Designing a nanobody against a ladderlectin-like protein

The site on this ladderlectin-like protein from Euteleosteomorpha posed a mixed chemical problem: a helix carried aromatic rings beside acidic side chains, next to strands with exposed hydrophobic residues. Burying greasy surface is generally favorable, but stripping water from a charge is costly. All structures and binding outcomes described here came from computation, not measurement.

Target sequence: PVLEEAAAPESRFNYCPDGWYSHNSRCFIVSNTASTWFSAEEHCTGLGAHLASATNPREYAFLQEITKRSGLSNAWLGGFRLQSRWMWIDSQGLYYTNWYSQSSSSSYPCMYLTTSNGWCNTQCTSSLRFICSKNPFTC

Starting nanobody: QLQLVESGGGLVQAGGSMRLSCAASGSGLTFWPGWHRQAPGKQRELVAAILGTVTDYDDSVKGRFTISRDNTKNTVYLQMNSLKVEDTAVYYCARRVFVRRRLERYWGQGTQVTVSS

Computed backbone of the complex, before any changes:
């Protein structure tokens, strides 16, 4: 039937590189080094990726788990504030929100995950480890 | 179409100063200005960037370089002081713009900075 063909996995041969986690047709890796938000995004782009977005509660929980597995209590996400709006650097829509704490200060336009709560913002020059995300390879 | 035009590069003696400029023109709001550089045989590296009121600098240039902007002229500057021979590189300005629901980074043409001993 048509539903069976449409249900055939369009990502049947999706692969994430060695050392990357796979979740919901996305690949994720937690960095081994800490850096500013700017340098973290540059690092991710060098891997063909971006700082990760969290677009639903299960994805955020997954990111919390891999961060915790790395021995961390927080990590940069790809969220940033531009002209009073929060956006994801990987261009995902930012409709789901999960703020634990949000400062309105223009000095704090960069978003980080916490493993115990929703996400927060802080100054982009803080040094944190980070999560990169990219689309999987297909065959 | 966004265009970024760098100016101000050239030859300078070690210990000297130079100011680079990057004017943006064309459609679309630009944000997240930054300067990168690429020395021969090396990868392009971030030198300085602005997001909102926050600036970031590569460790090798902290205290010597200052990024700033003039929003009325849509221009970003890199003031480079106490230049060293190792600062020799092609310097590129970059900005991001939202195009068709994607964030894209645009680069200028690059301007050569040569620091002689």
């Amino acid at each position: 039937p048509v539903l069976e063909e449409a249900a055939a996995p369009e990502s049947r041969f999706n692969y994430c590189p060695d050392g990357w986690y796979s979740h919901n047709s996305r690949c994720f890796i937690v960095s081994n080094t800490a850096s500013t938000w700017f340098s973290a995004e540059e690092h991710c782009t060098g891997l063909g990726a971006h700082l990760a977005s969290a677009t639903n509660p299960r994805e955020y929980a997954f990111l919390q788990e891999i961060t915790k597995r790395s021995g961390l209590s927080n990590a940069w996400l790809g969220g940033f504030r531009l002209q009073s709006r929060w956006m994801w650097i990987d261009s995902q829509g930012l409709y789901y929100t999960n703020w634990y704490s949000q400062s309105s200060s223009s000095s704090y336009p960069c978003m980080y995950l916490t493993t115990s709560n929703g996400w927060c913002n802080t100054q982009c020059t803080s040094s944190l480890r980070f999560i990169c995300s990219k689309n999987p390879f297909t065959c | 179409q966004l265009q970024l035009v760098e100016s101000g590069g050239g030859l300078v003696q070690a210990g000297g100063s130079m100011r680079l400029s990057c004017a943006a023109s064309g459609s679309g709001l630009t944000f997240w200005p930054g300067w990168h550089r690429q020395a021969p045989g090396k990868q392009r590296e971030l030198v300085a960037a602005i997001l909102g009121t926050v600036t970031d600098y590569d460790d090798s240039v902290k205290g010597r370089f200052t990024i700033s902007r003039d929003n009325t002229k849509n221009t970003v500057y890199l003031q480079m002081n106490s230049l060293k021979v190792e600062d020799t590189a092609v310097y590129y300005c970059a900005r991001r713009v939202f195009v068709r629901r994607r964030l894209e980074r645009y680069w200028g043409q690059g301007t050569q900075v040569t620091v002689s001993s």

In the starting model, the binder's variable loops, CDR1, CDR2 and CDR3, all reached the target. Binder W32, A49 and L51 gathered around target F38 on the helix, while binder R96 and R105 paired with nearby glutamates. Binder F31, F98 and L103 lay against the strands. Each trial began from the best design so far.

1. When R96L and R105D were modeled together in CDR3, the complex was greatly destabilized. Binder R96 had formed a salt bridge with target E41 and touched target I89, while R105 had paired with target E42. The variant had no reliable pose. Losing those charge pairs was a plausible cause, though the replacements' effects could not be separated.

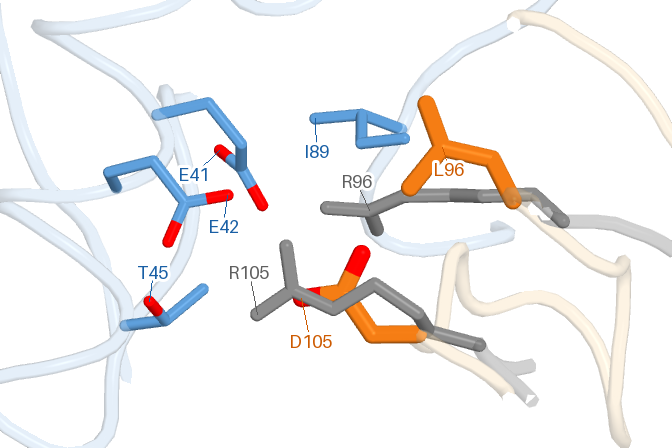
R96L and R105D overlaid on the earlier pose, with old side chains gray, new ones orange, and target E41, E42, T45 and I89 blue. Each close-up shows one of several predicted models, with close polar atoms joined by dashes; the text follows the consensus of the predictions, so the two can differ.

2. After T53I and R105G, the binder was predicted to hold the target far more loosely than the best design so far did. In CDR2, T53 had hydrogen-bonded to the backbone of target S106. Isoleucine lacks threonine's hydroxyl, and glycine cannot bridge to target E42. No dependable pose emerged, and either loss could have mattered.

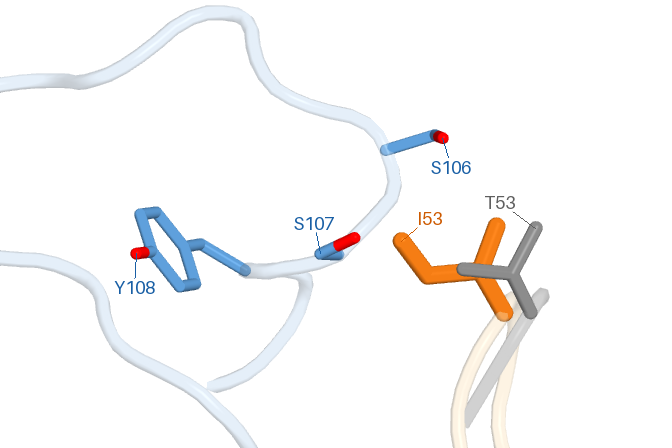
T53I overlaid on the earlier pose, beside target S106, S107 and Y108.

3. R105D alone likely made the nanobody a much looser binder, and it could not be placed with confidence. Aspartate put a negative charge where arginine had complemented target E42, presumably turning attraction into repulsion.

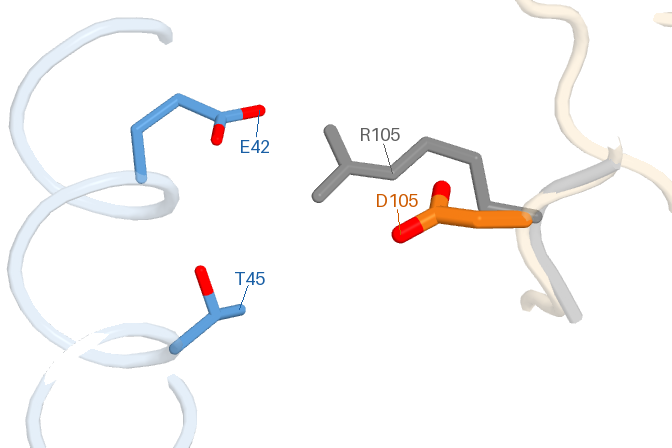
R105D overlaid on the earlier pose, beside target E42 and T45.

4. Had A49W gone ahead, the best design so far would have been the better binder by a wide predicted margin. The small methyl group of A49, in CDR2, had rested against target F38. Tryptophan may have been too bulky there, although no trustworthy pose was available to show it.

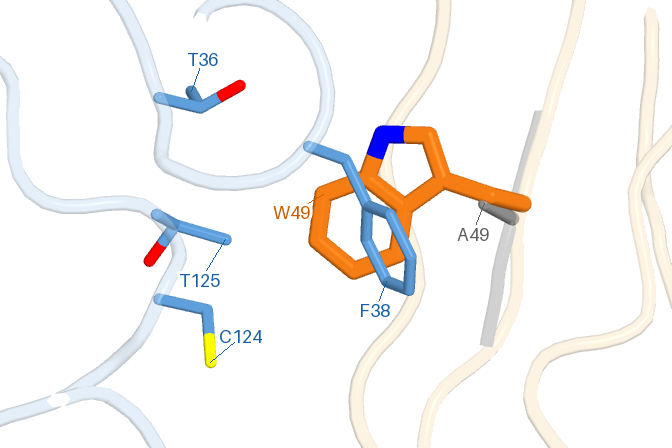
A49W with target T36, F38, C124 and T125.

5. With R96G made, binding was expected to be far poorer, and no convincing pose was found. Glycine removed both the charge that had met target E41 and the carbon chain that had lain against target I89. It may also have loosened CDR3.

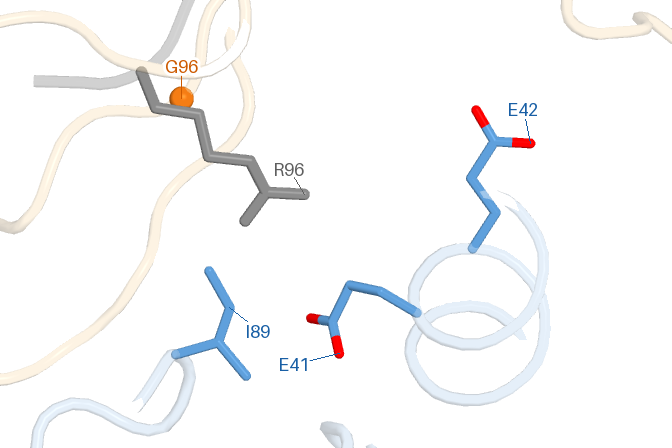
R96G with target E41, E42 and I89.

6. Under T53Q and R105N, predicted binding was much worse, with no reliable pose. Both new side chains were polar, but glutamine's longer reach may not have suited the bond to target S106, and neutral asparagine could not form a salt bridge with target E42. The starting nanobody remained the best design so far.

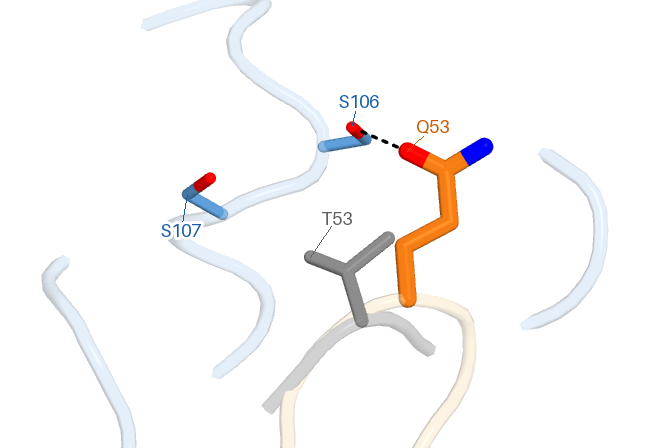
T53Q with target S106 and S107.

7. When F98L and R101G were modeled in CDR3, the complex was stabilized. Leucine kept phenylalanine's contact with target M87, suggesting that a ring was unnecessary there, and G101, like the arginine, only grazed target S91. Elsewhere, binder W32 reached target F80 and binder D56 hydrogen-bonded to target S39, while binder L51 and V54 lost target F80 and P109, respectively. Neither replacement could be credited alone, and both were carried forward.

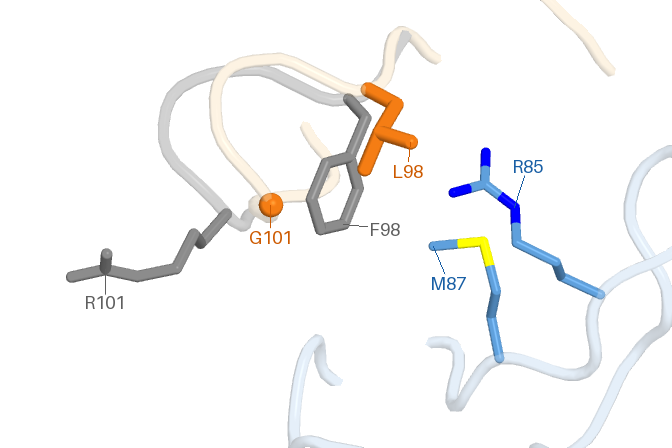
F98L and R101G with target R85 and M87.

8. After P33A, the binder was predicted to hold the target far more tightly than the best design so far did. Neither residue at this CDR1 position made steady contact with the target. Nearby, however, binder F31, W32 and L51 gained packing against target I89, E41 and F80, respectively, while the contacts gained in trial 7 disappeared. Removing proline's backbone constraint may have let the loop seat its large side chains better. P33A was carried forward.

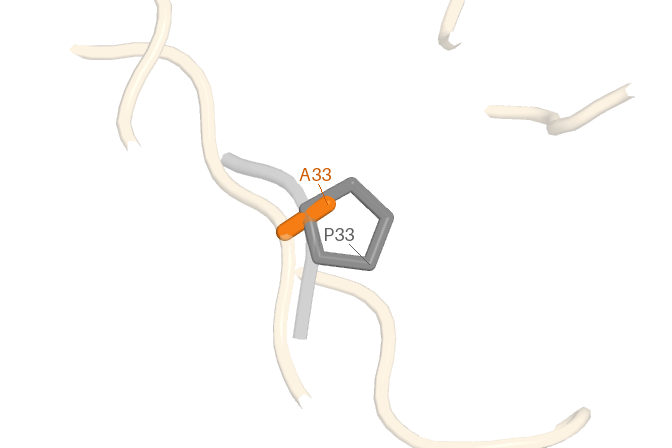
P33A, with no target residue close enough to be drawn.

9. L103Q likely made the nanobody neither a tighter nor a looser binder. In CDR3, leucine had rested against target I89 and S91. Glutamine instead hydrogen-bonded to target H50 and the backbone of target I89, while keeping the backbone hydrogen bond to S91. The polar contacts apparently offset the lost packing, which included that of binder D56 on target T125. Leucine was retained.

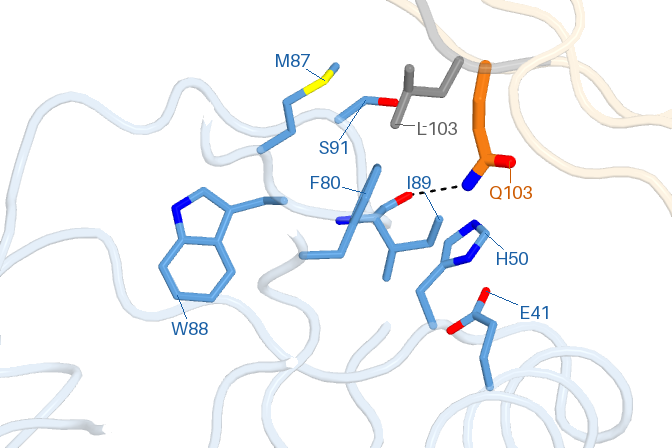
L103Q with nearby target residues, including H50, I89 and S91.

10. Had A33S and R105T gone ahead, the best design so far would have remained much the stronger predicted binder. Serine, like alanine, made no lasting target contact, and threonine gave up the salt bridge to target E42. Binder H36, in the framework, gained a hydrogen bond to E42, apparently without compensating. The lost charge fitted earlier results at position 105, but an effect of serine on CDR1 could not be excluded.

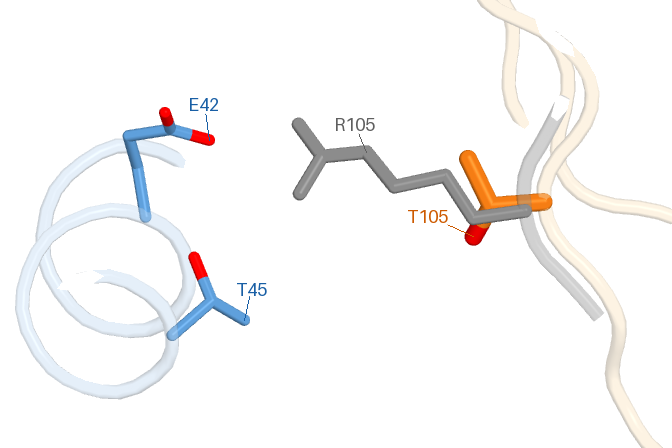
R105T with target E42 and T45.

11. With W32Y and R96Q made, binding was expected to be far poorer. Binder W32 had spanned target W37, F38 and E41, whereas tyrosine kept only F38 and hydrogen-bonded to target E42. Binder R96, by now bridging both E41 and E42, became a glutamine resting on target I89. Binder F31, D56 and L98 also lost contacts. A smaller ring and a missing charge could each have contributed.

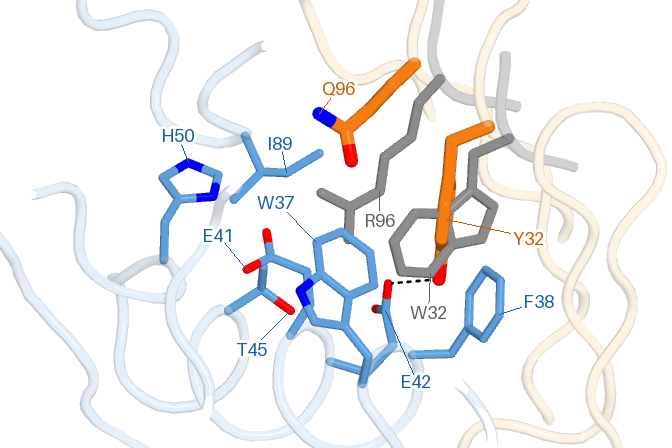
W32Y and R96Q with target residues including W37, F38, E41, E42 and I89.

12. Under F31M and A49W, computed binding was much worse. Methionine in CDR1 kept target F80 and L82 but exchanged target I89 for M87. W49 still touched target F38, yet binder H36, V54 and D56 lost their packing against target E42, F38 and T36, respectively. That suggested crowding by tryptophan, consistent with trial 4, and left methionine's share unknown.

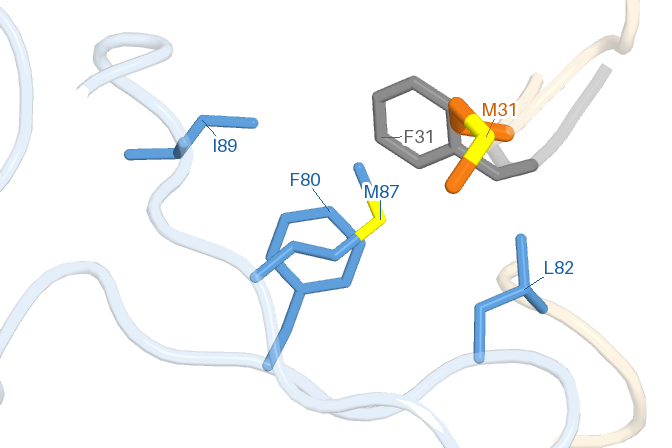
F31M with target F80, L82, M87 and I89.

13. When F31W and L51W were modeled, the complex was strongly destabilized. W31 kept phenylalanine's partners and added target W37. In CDR2, W51 kept target F38 and F80, lost W37, and reached target P109, C110 and C124. Meanwhile, binder W32 lost target W37 and E41, and binder A49 lost target F38. The larger rings may have won their contacts by displacing well-seated neighbors.

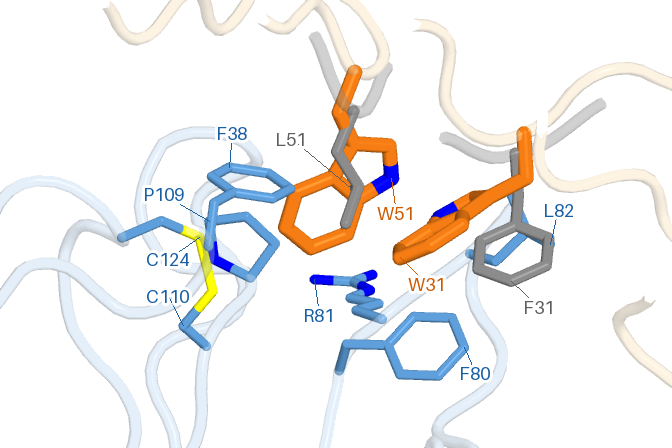
L51W and F31W with target residues including F38, F80, L82, P109 and C124.

14. After F31A and R96P, the binder was predicted to hold on far more loosely, and no dependable pose emerged. Alanine was probably too short to cover target F80, L82 and I89 as phenylalanine had. Proline removed the charge facing target E41 and E42 and may also have distorted CDR3.

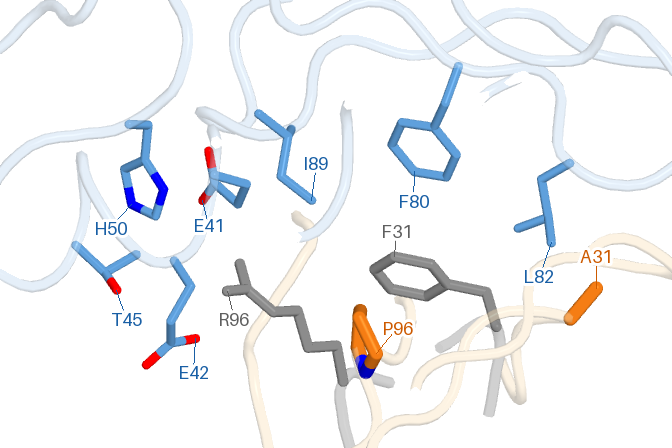
R96P and F31A with target residues including E41, E42, F80, L82 and I89.

15. W32N likely made the nanobody a much looser binder, one that could not be placed reliably. Tryptophan's broad ring had covered target W37, F38 and E41, a surface that small, polar asparagine could hardly span. As a lone replacement, it pointed directly to the importance of position 32.

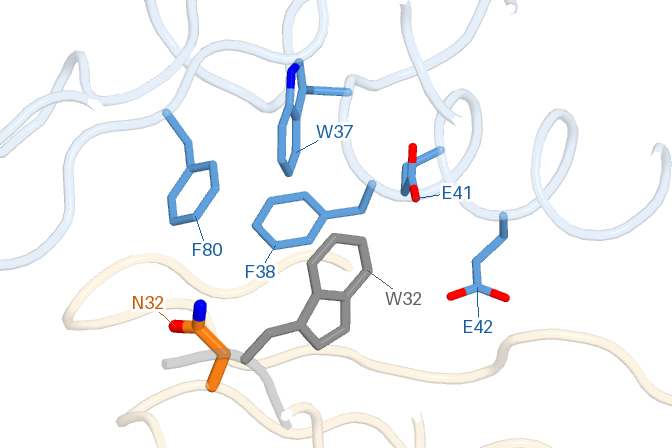
W32N overlaid on the earlier pose, beside target W37, F38, E41, E42 and F80.

16. Had R96Y gone ahead, the best design so far would have been by far the better predicted binder. Tyrosine hydrogen-bonded to target E41 and lay against it and target I89, but the salt bridges to E41 and E42 were gone. Binder W32 also lost target W37, while binder H36 gained a hydrogen bond to target E42. Neutral hydrogen bonds seemed a poor substitute for arginine's charge.

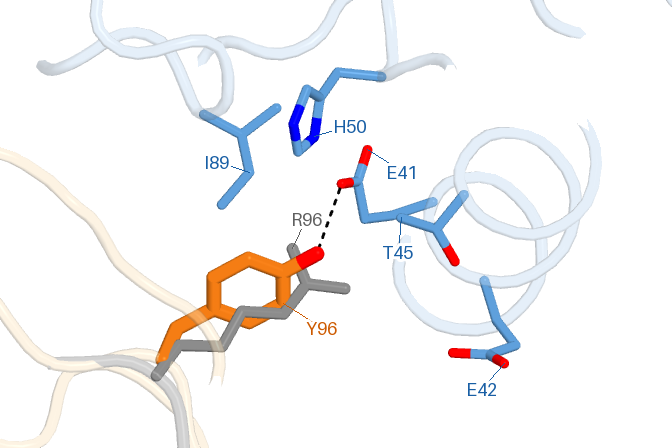
R96Y with target E41, E42, T45, H50 and I89.

17. With F31M and L51D made, binding was expected to be far poorer, and no convincing pose was found. Binder L51 had nestled among target W37, F38 and F80, where burying aspartate's charge would probably be costly. Methionine also removed the ring that had covered target F80, L82 and I89, so the loss could not be assigned to either replacement.

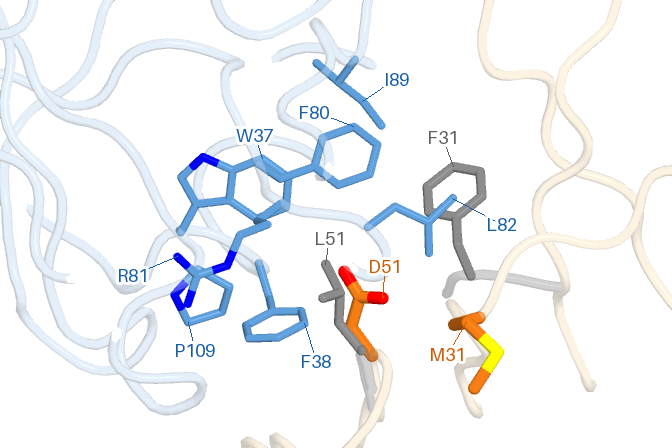
L51D and F31M overlaid on the earlier pose, beside target residues including W37, F38, F80 and L82.

The best design overall came from trial 8. It carried P33A, F98L and R101G and was predicted to bind far better than the starting nanobody.

Final sequence: QLQLVESGGGLVQAGGSMRLSCAASGSGLTFWAGWHRQAPGKQRELVAAILGTVTDYDDSVKGRFTISRDNTKNTVYLQMNSLKVEDTAVYYCARRVLVRGRLERYWGQGTQVTVSS

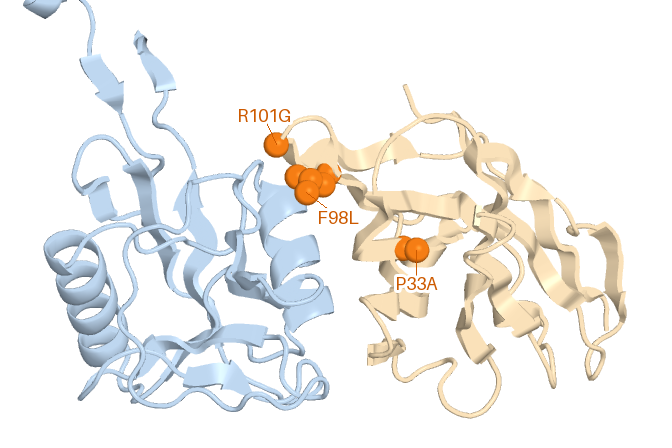
The final complex, with the target pale blue, the binder pale orange, and side chains that differ from the start as orange spheres.

The predictions favored a binder that met target E41 and E42 with arginines at positions 96 and 105. They also favored closely fitted hydrophobic side chains: tryptophan at 32 over target W37 and F38, and a small residue at 49 against F38. Phenylalanine at 31 and leucine at 51 appeared to suit the patch around target F80, although these were only replaced in combinations. Alanine was preferred to proline at 33, probably through its effect on loop shape.

Other binder positions were more accommodating: leucine at 98, together with glycine at 101, suited the region near target M87, and position 103 accepted leucine or glutamine with its backbone hydrogen bond to target S91 intact. The predictions argued against removing either arginine at 96 or 105, shrinking W32, or forcing bulk or charge into the packing around target F38, even where a replacement made new contacts of its own.